# A helical minibinder against a Big-1 domain

How does a small helical protein grip the outside of a β-sheet? It has to shield exposed nonpolar side chains from water while accommodating the charges and backbone groups around them. That is the problem posed by our target, a Big-1 domain-containing protein from unclassified Gemmatimonadota.

Here is the target sequence: MLSFFVQPNTANVGQAISPPVEVLARDSLGNPDSAFTDPITVSLASNSTGASLSGTTARRPVNGIATFGSMAVNKAGTYTLQASTTGAVTVTSSAFSITTVTEP

And here is the starting binder: MELAKSLSFSELIEEVSRIMRRKAREKSKEEVKEEIKKILKKSPNPELARLIYRPYSFALDNARSGAQLSKYIDFIEKRLKEVEKEEEEEEQ

Computed backbone of the complex, before any changes:
């Protein structure tokens, strides 16, 4: 099963979400699963604005953690991410905001 | 003004893990998180503090027992020390 090890944080439009989002693979007991190596894919889950998620959105975990350091969202709004892998139930992140710095 | 010296990355990890192992069964996770934040005020910069805080906060939120929490603490220590080792090698 998957969990968000590092949740997405608020970022500006077009800015890479930082610190990098991390998804942890866990075994059926809830422990870290360092042997899991299938690709993990991240997408926008709560997306009423029609925004796009850019950057690298699919990675294989290393020691059970997949790290996503280049993802950005192209519209302001409040979103969640979801993480999935082949044959596993998706997991949803905490909500985060994408803001414009140029709007008073 | 406080004159406390900054702690190194390794020292911060050891102090946070000590708090986690000693206090997580005695106190609420919110109380433990606040104690961790106090230790991380000794970080040389806020990015380093966040790098340490986030994985330990995850462990508090997700471990279902003291034994599982201990496994997460060990996992986190190993991961963070690997990150520190990589940065030292780049400087050499």
């Amino acid at each position: 099963m998957l969990s968000f090890f590092v949740q997405p944080n608020t970022a500006n439009v077009g800015q890479a979400i930082s610190p990098p989002v991390e998804v942890l693979a866990r075994d059926s007991l809830g422990n870290p699963d360092s042997a899991f190596t299938d690709p993990i894919t991240v997408s926008l889950a709560s997306n009423s604005t029609g925004a796009s998620l850019s950057g690298t959105t699919a990675r294989r975990p290393v020691n059970g953690i997949a790290t996503f350091g280049s993802m950005a969202v192209n519209k302001a709004g409040t979103y969640t991410l979801q993480a999935s892998t082949t044959g596993a139930v998706t997991v949803t992140s905490s909500a985060f905001s994408i803001t414009t710095v140029t709007e008073p | 003004m406080e004159l406390a010296k900054s702690l190194s990355f390794s020292e911060l990890i050891e102090e946070v893990s000590r708090i986690m192992r000693r206090k997580a069964r005695e106190k609420s996770k919110e109380e433990v998180k606040e104690e961790i934040k106090k230790i991380l005020k000794k970080s040389p910069n806020p990015e380093l503090a966040r790098l340490i805080y986030r994985p330990y906060s995850f462990a508090l939120d997700n471990a279902r027992s003291g034994a599982q929490l201990s496994k997460y603490i060990d996992f986190i220590e190993k991961r963070l020390k690997e990150v520190e080792k990589e940065e030292e090698e780049e400087e050499q």

All structures and binding effects here are computed, not measured. The binder presents its third and fourth helices to the target. We compare each mutant with the parent sequence, meaning the best design so far.

## The central sheet and its neighboring loop

We begin with phenylalanine in place of Arg64 and methionine in place of Tyr72. The arginine, in a binder loop, has no steady partner. The tyrosine, on helix 4, rests against target Leu24 and Pro32 and hydrogen-bonds to Arg26 and the Gly30 backbone. This mutant is predicted to bind worse. It cannot be placed reliably, though losing the ring and hydroxyl is a plausible cost.

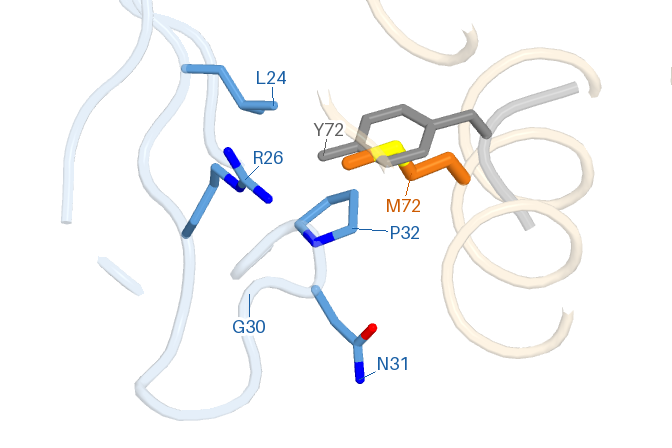
Methionine (new, orange) in place of Tyr72 (old, gray), with target Leu24, Arg26, Gly30, Asn31 and Pro32 in blue. Only one of the repeated predictions is pictured each time, with dashes for its possible hydrogen bonds; some don't hold up in repeat predictions, and the text doesn't count them.

Next come valine in place of Phe58 and glutamate in place of that same Tyr72. Phe58 reaches from binder helix 3 across target Ser3, Phe5 and Leu24. The pair is predicted to be deleterious. No dependable pose emerges, perhaps because two rings that cover nonpolar surface vanish together.

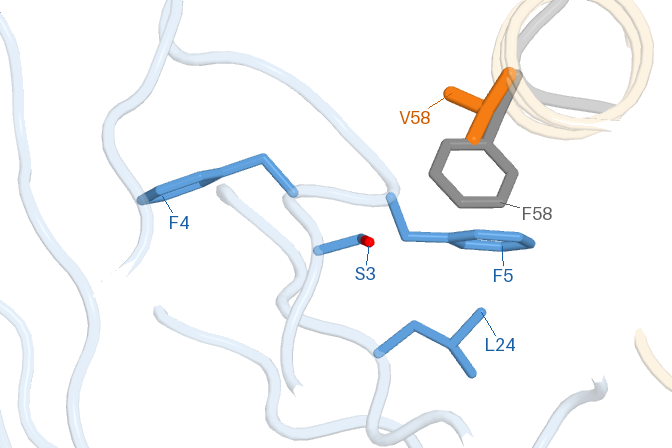
Valine in place of Phe58, overlaid on the parent pose, near target Ser3, Phe5 and Leu24.

Now take methionine in place of Phe58 and serine in place of Gln68, a helix 4 residue that hydrogen-bonds to target Asn31 and the Leu29 backbone. The mutant scores below the parent sequence, and its placement is uncertain. Methionine lacks a flat face, and serine may be too short to reach the loop.

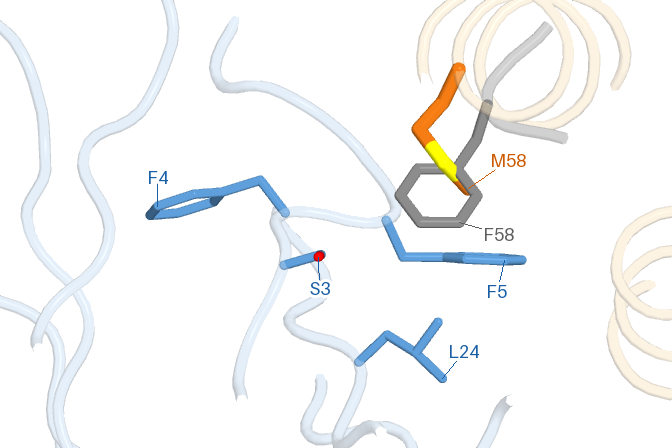
Methionine in place of Phe58, beside target Ser3, Phe5 and Leu24.

What about methionine in place of Gln68, with asparagine in place of Glu82, which grazes target Asn63 from helix 4? This is predicted to be neutral, and the parent stays. Met68 only brushes target Leu29, Gly30 and Asn31, and binder Asn82 has no lasting contact. The glutamine's hydrogen bonds appear dispensable here, perhaps because water competes for them.

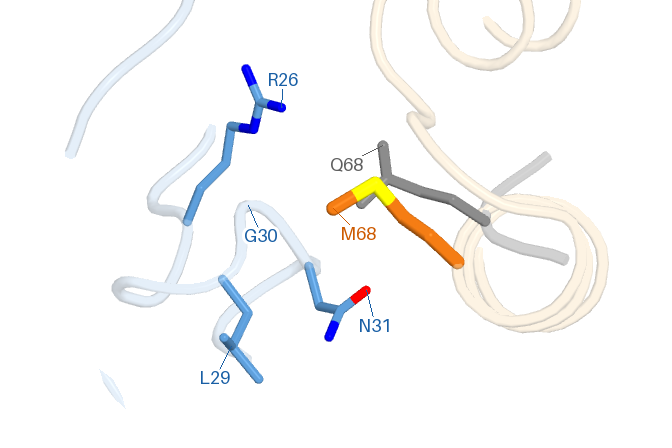
Methionine in place of Gln68, beside target Leu29, Gly30 and Asn31.

On helix 3, we have arginine in place of Pro55 and isoleucine in place of Phe58. Both original residues lean on target Phe5. The mutant is expected to be a weaker binder. Without a trustworthy pose, we can only infer that a charge and a smaller, branched side chain suit that ring poorly.

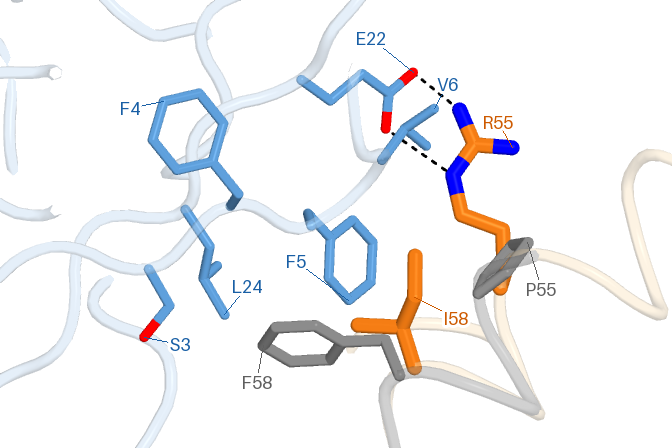
Isoleucine in place of Phe58 and arginine in place of Pro55, near target Phe5, Val6 and Leu24.

## The flanks of the site

Consider arginine in place of Glu14 and histidine in place of Arg79. Glu14, on binder helix 1, has no steady target contact, while Arg79, on helix 4, forms a salt bridge with target Glu22 and touches Ile65. The pair is predicted to be beneficial, and both mutations are carried forward.

Binder Arg14 stays out of contact. His79 hydrogen-bonds to target Glu22 and lies against it and Ile65, and binder Ile76 now meets target Phe5. A compact polar ring may let the helix settle closer, although neither mutation is tested alone.

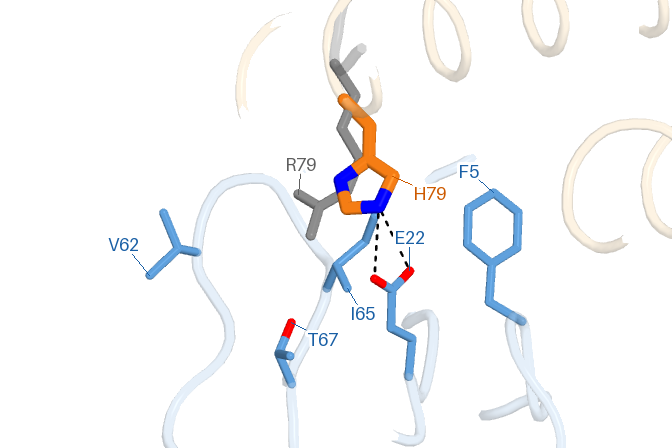
Histidine in place of Arg79, with target Phe5, Glu22 and Ile65.

Back on helix 3, we have methionine in place of Leu51, which skims target Glu22, and asparagine in place of Arg54, which rests on target Val6. This mutant is predicted to bind far better and becomes the parent sequence.

Met51 lies against target Pro19. Asn54 keeps the contact with target Val6 and adds a hydrogen bond to the Gln7 backbone. Binder Glu47 and Arg50 also reach target Pro19, with the glutamate touching Ser18 too. Together, a flexible nonpolar chain and a short amide seem to draw more of the helix into the interface.

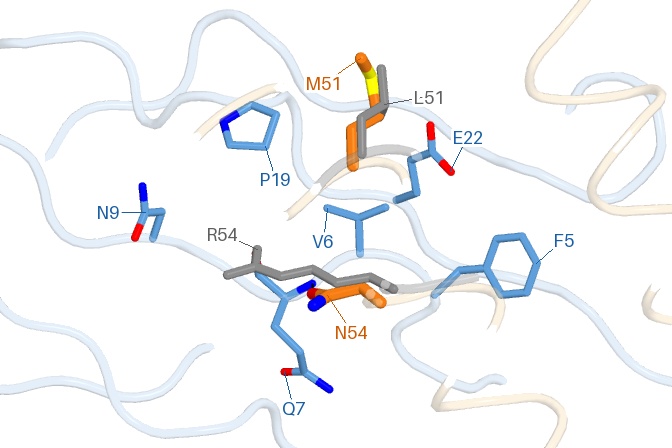
Asparagine in place of Arg54 and methionine in place of Leu51, near target Val6, Gln7, Pro19 and Glu22.

## The helix faces over the sheet

Now we try arginine in place of Phe58 and phenylalanine in place of Asn62, one turn along. In this parent, Phe58 covers target Ser3, Phe5, Leu24 and Arg26, while Asn62 scarcely reaches that arginine. The mutant scores below the parent sequence. Yet binder Phe62 takes over the old ring's partners, and Arg58 touches target Phe5 and hydrogen-bonds to the Phe4 backbone. The contacts alone don't explain the loss; partly burying a charge might.

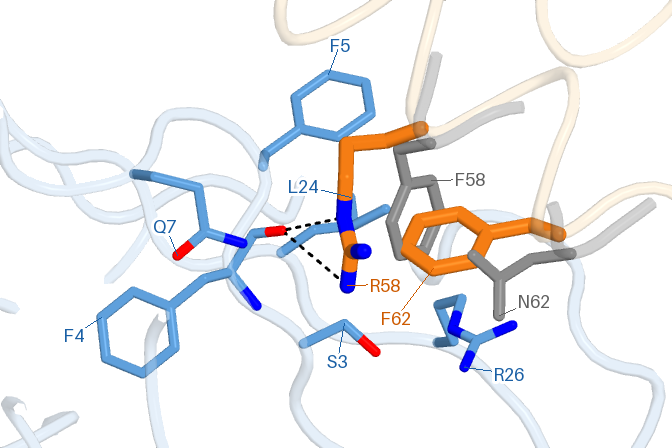
Arginine in place of Phe58 and phenylalanine in place of Asn62, with target Ser3, Phe4, Phe5, Leu24 and Arg26.

Suppose we put tyrosine in place of Phe58 and proline in place of Tyr72, which now touches target Pro32 and hydrogen-bonds to the Gly30 backbone. This is predicted to be strongly deleterious, and the binding geometry is unresolved. Proline may distort helix 4, so we cannot judge the added hydroxyl separately.

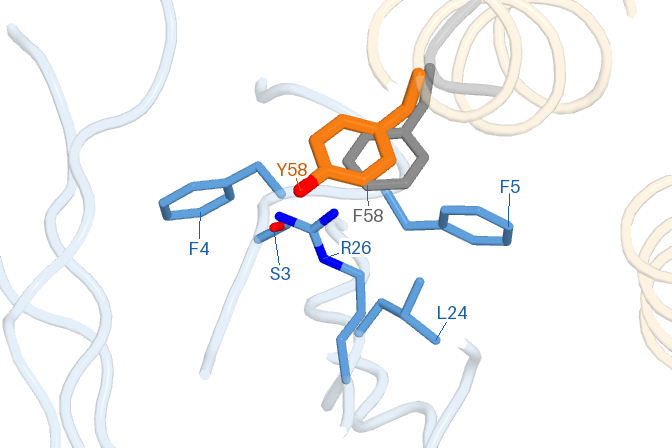
Tyrosine in place of Phe58, overlaid on the parent pose, near target Phe5, Leu24 and Arg26.

Another mutant has leucine in place of Phe58, over the sheet, and glutamate in place of Gln68, at the target loop. It is predicted to bind far worse. Leu58 retains target Ser3 and Phe5 but loses Leu24 and Arg26. Glu68 merely grazes target Asn31, with the glutamine's hydrogen bonds gone. Binder Tyr72 gains a hydrogen bond to target Arg26, apparently too little compensation.

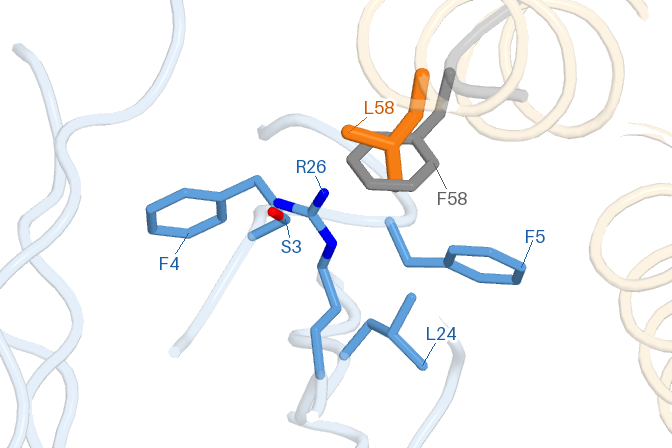
Leucine in place of Phe58, with target Ser3, Phe5, Leu24 and Arg26.

At the same positions, take aspartate in place of Phe58 and methionine in place of Gln68. This scores far below the parent sequence, with no reliable placement. Since Met68 appeared earlier in a neutral mutant, suspicion falls on the aspartate, a short, charged group facing nonpolar surface.

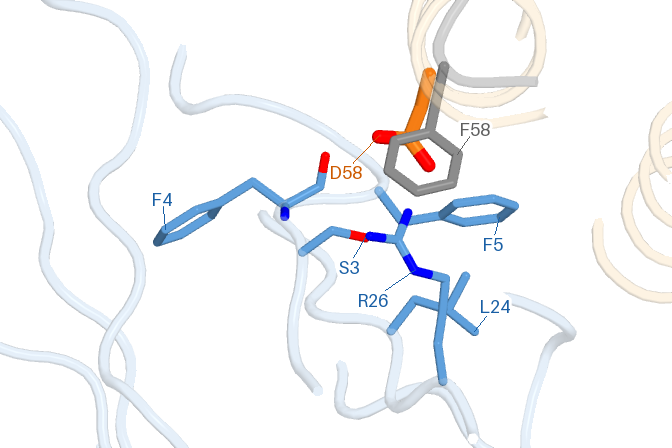
Aspartate in place of Phe58, near target Phe5, Leu24 and Arg26.

Next are valine in place of Arg64, which now brushes target Ser28 and Leu29, and glutamate in place of Ile76, which sits against target Phe5. The mutant is expected to be a much weaker binder. Its contacts cannot be assigned, but a carboxylate beside that ring would probably be costly to strip of water.

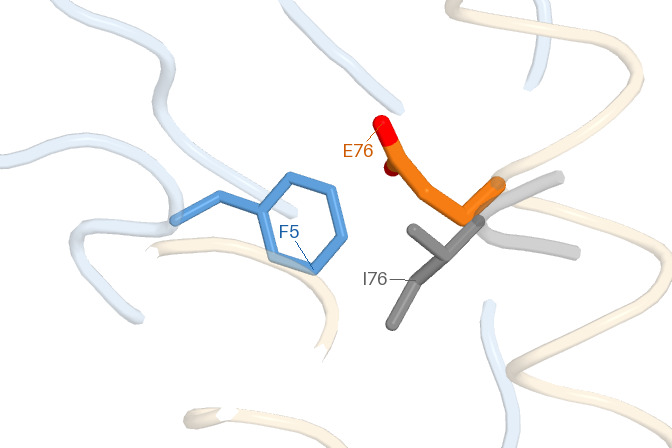
Glutamate in place of Ile76, beside target Phe5.

We return to leucine in place of Phe58, now with lysine in place of Tyr72, the partner of target Gly30 and Pro32. The pair is predicted to be strongly deleterious. No convincing pose results, plausibly because neither replacement offers the broad surface of a ring.

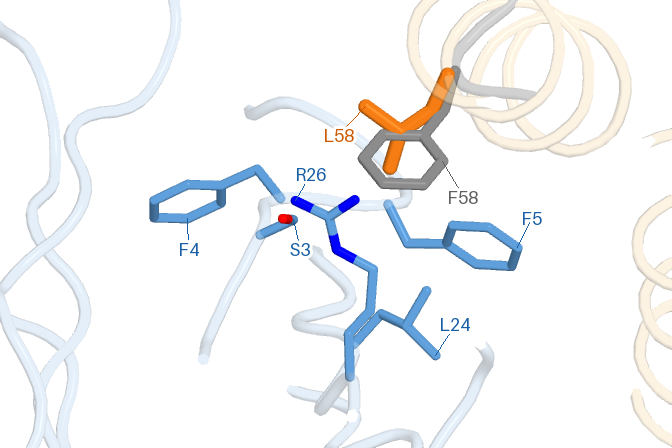
Leucine in place of Phe58, overlaid on the parent pose, near target Phe5, Leu24 and Arg26.

How about methionine in place of Arg64, by the target loop, and valine in place of Ile76, on target Phe5? This mutant is predicted to bind worse. The methionine finds no steady partner, and the valine hardly reaches the ring. Valine is just one carbon smaller than isoleucine, so reach may matter, though the loop mutation could contribute.

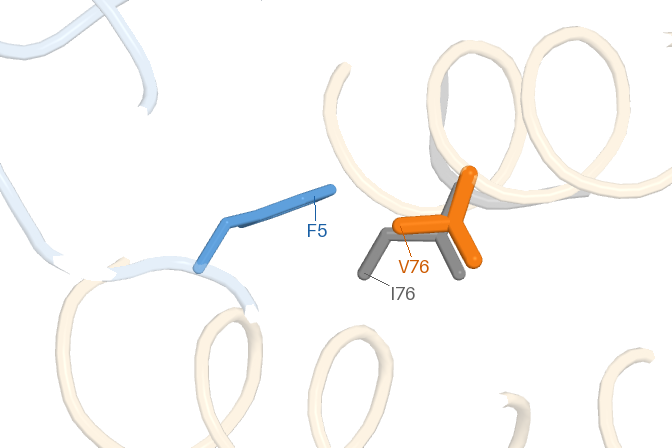
Valine in place of Ile76, beside target Phe5.

## The rim, the amino terminus and helix 3

At the rim, we have valine in place of Glu47, which touches target Ser18 and Pro19, and phenylalanine in place of Lys71, which skims target Asn31 from helix 4. The result is predicted to be neutral, and neither is kept. Val47 holds only target Pro19, while Phe71 meets target Pro32, so a loss and a gain may cancel.

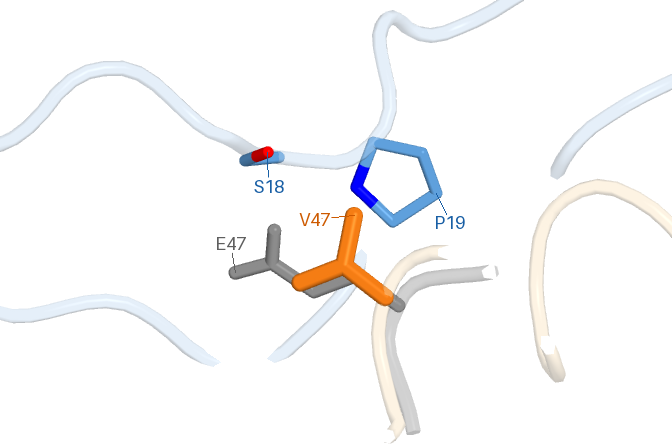
Valine in place of Glu47, with target Ser18 and Pro19.

At the binder's amino terminus come serine in place of Met1 and asparagine in place of Glu2. Neither original residue steadily contacts the target. The mutant scores above the parent sequence and replaces it. The new residues make no steady contact either, so the interface offers no explanation.

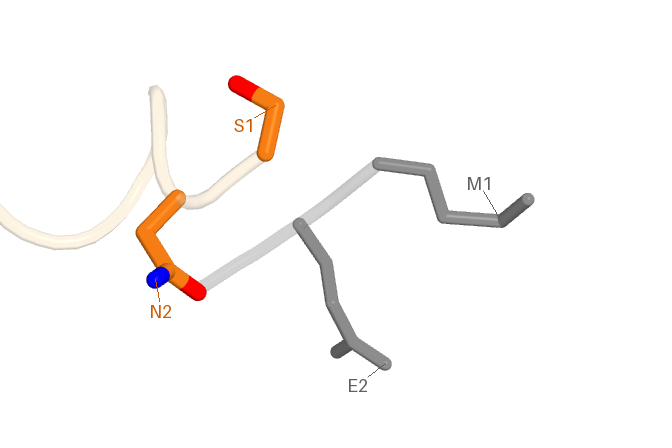
Serine in place of Met1 and asparagine in place of Glu2, with the old binder overlaid on the new pose and no target residue nearby.

Now take tyrosine in place of binder Lys5, a loop residue with no target partner, and glutamine in place of the sheet-covering Phe58. This is predicted to be deleterious. Gln58 hydrogen-bonds to target Ser3 and touches Phe5, which binder His79 now also reaches. But the glutamine misses target Leu24 and Arg26, suggesting that a hydrogen bond does not repay the lost coverage.

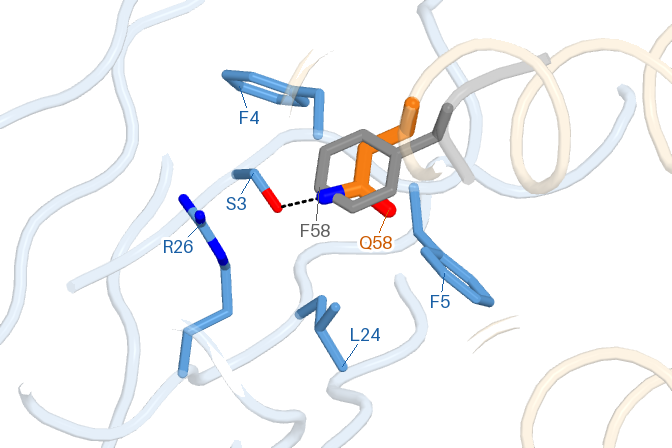
Glutamine in place of Phe58, with target Ser3, Phe5, Leu24 and Arg26.

Glutamine in place of Phe58 also comes paired with aspartate in place of Tyr53, a helix 3 residue without steady target contact. This mutant is expected to be a much weaker binder, and its pose is uncertain. The larger loss hints that Tyr53 supports the binder's own fold, or that aspartate unsettles the helix.

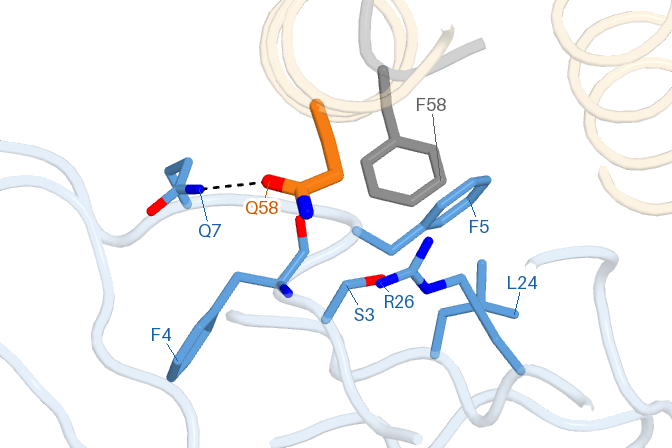
Glutamine in place of Phe58, near target Ser3, Phe5, Gln7, Leu24 and Arg26.

## The whole interface

The best design carries Ser1, Asn2, Arg14, Met51, Asn54 and His79. It is predicted to bind far better than the starting binder, with a confidently modelled interface.

Its sequence is: SNLAKSLSFSELIREVSRIMRRKAREKSKEEVKEEIKKILKKSPNPELARMIYNPYSFALDNARSGAQLSKYIDFIEKHLKEVEKEEEEEEQ

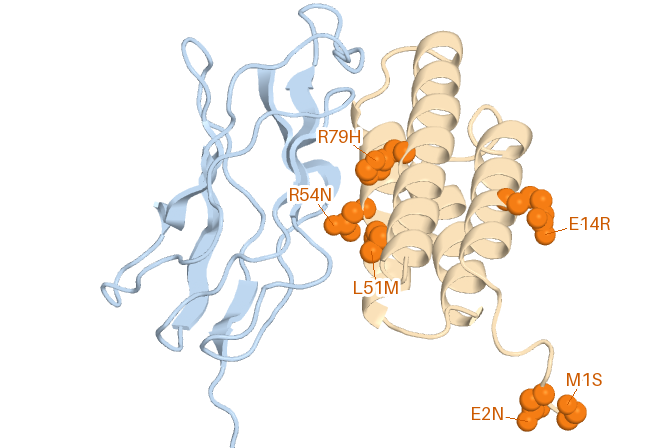
The final complex, with the target pale blue, the binder pale orange and side chains that differ from the start as orange spheres.

So what does this target want? The predictions favor broad nonpolar cover over target Phe5 and Leu24, supplied by binder Phe58 and Phe75, with Pro55 and Ile76 alongside. Every mutant that replaces binder Phe58, Tyr72 or Ile76 scores lower, although each carries a second mutation. At the target loop around Gly30 and Pro32, the predictions favor keeping binder Tyr72, while Gln68 seems more negotiable.

On the flanks, they favor binder Met51 against target Pro19 together with the short amide of Asn54 at the target's Gln7 backbone. Binder Glu47 and Arg50 extend that edge, hydrogen-bonding in the final model to target Ser18 and Asn9, respectively. A compact polar ring at binder position 79 appears to suit target Glu22 and Ile65.

They disfavor designs that shrink the central side chains, bring charge against target Phe5, or put proline within helix 4. The favored binder keeps its aromatic center and adds close-fitting contacts around it.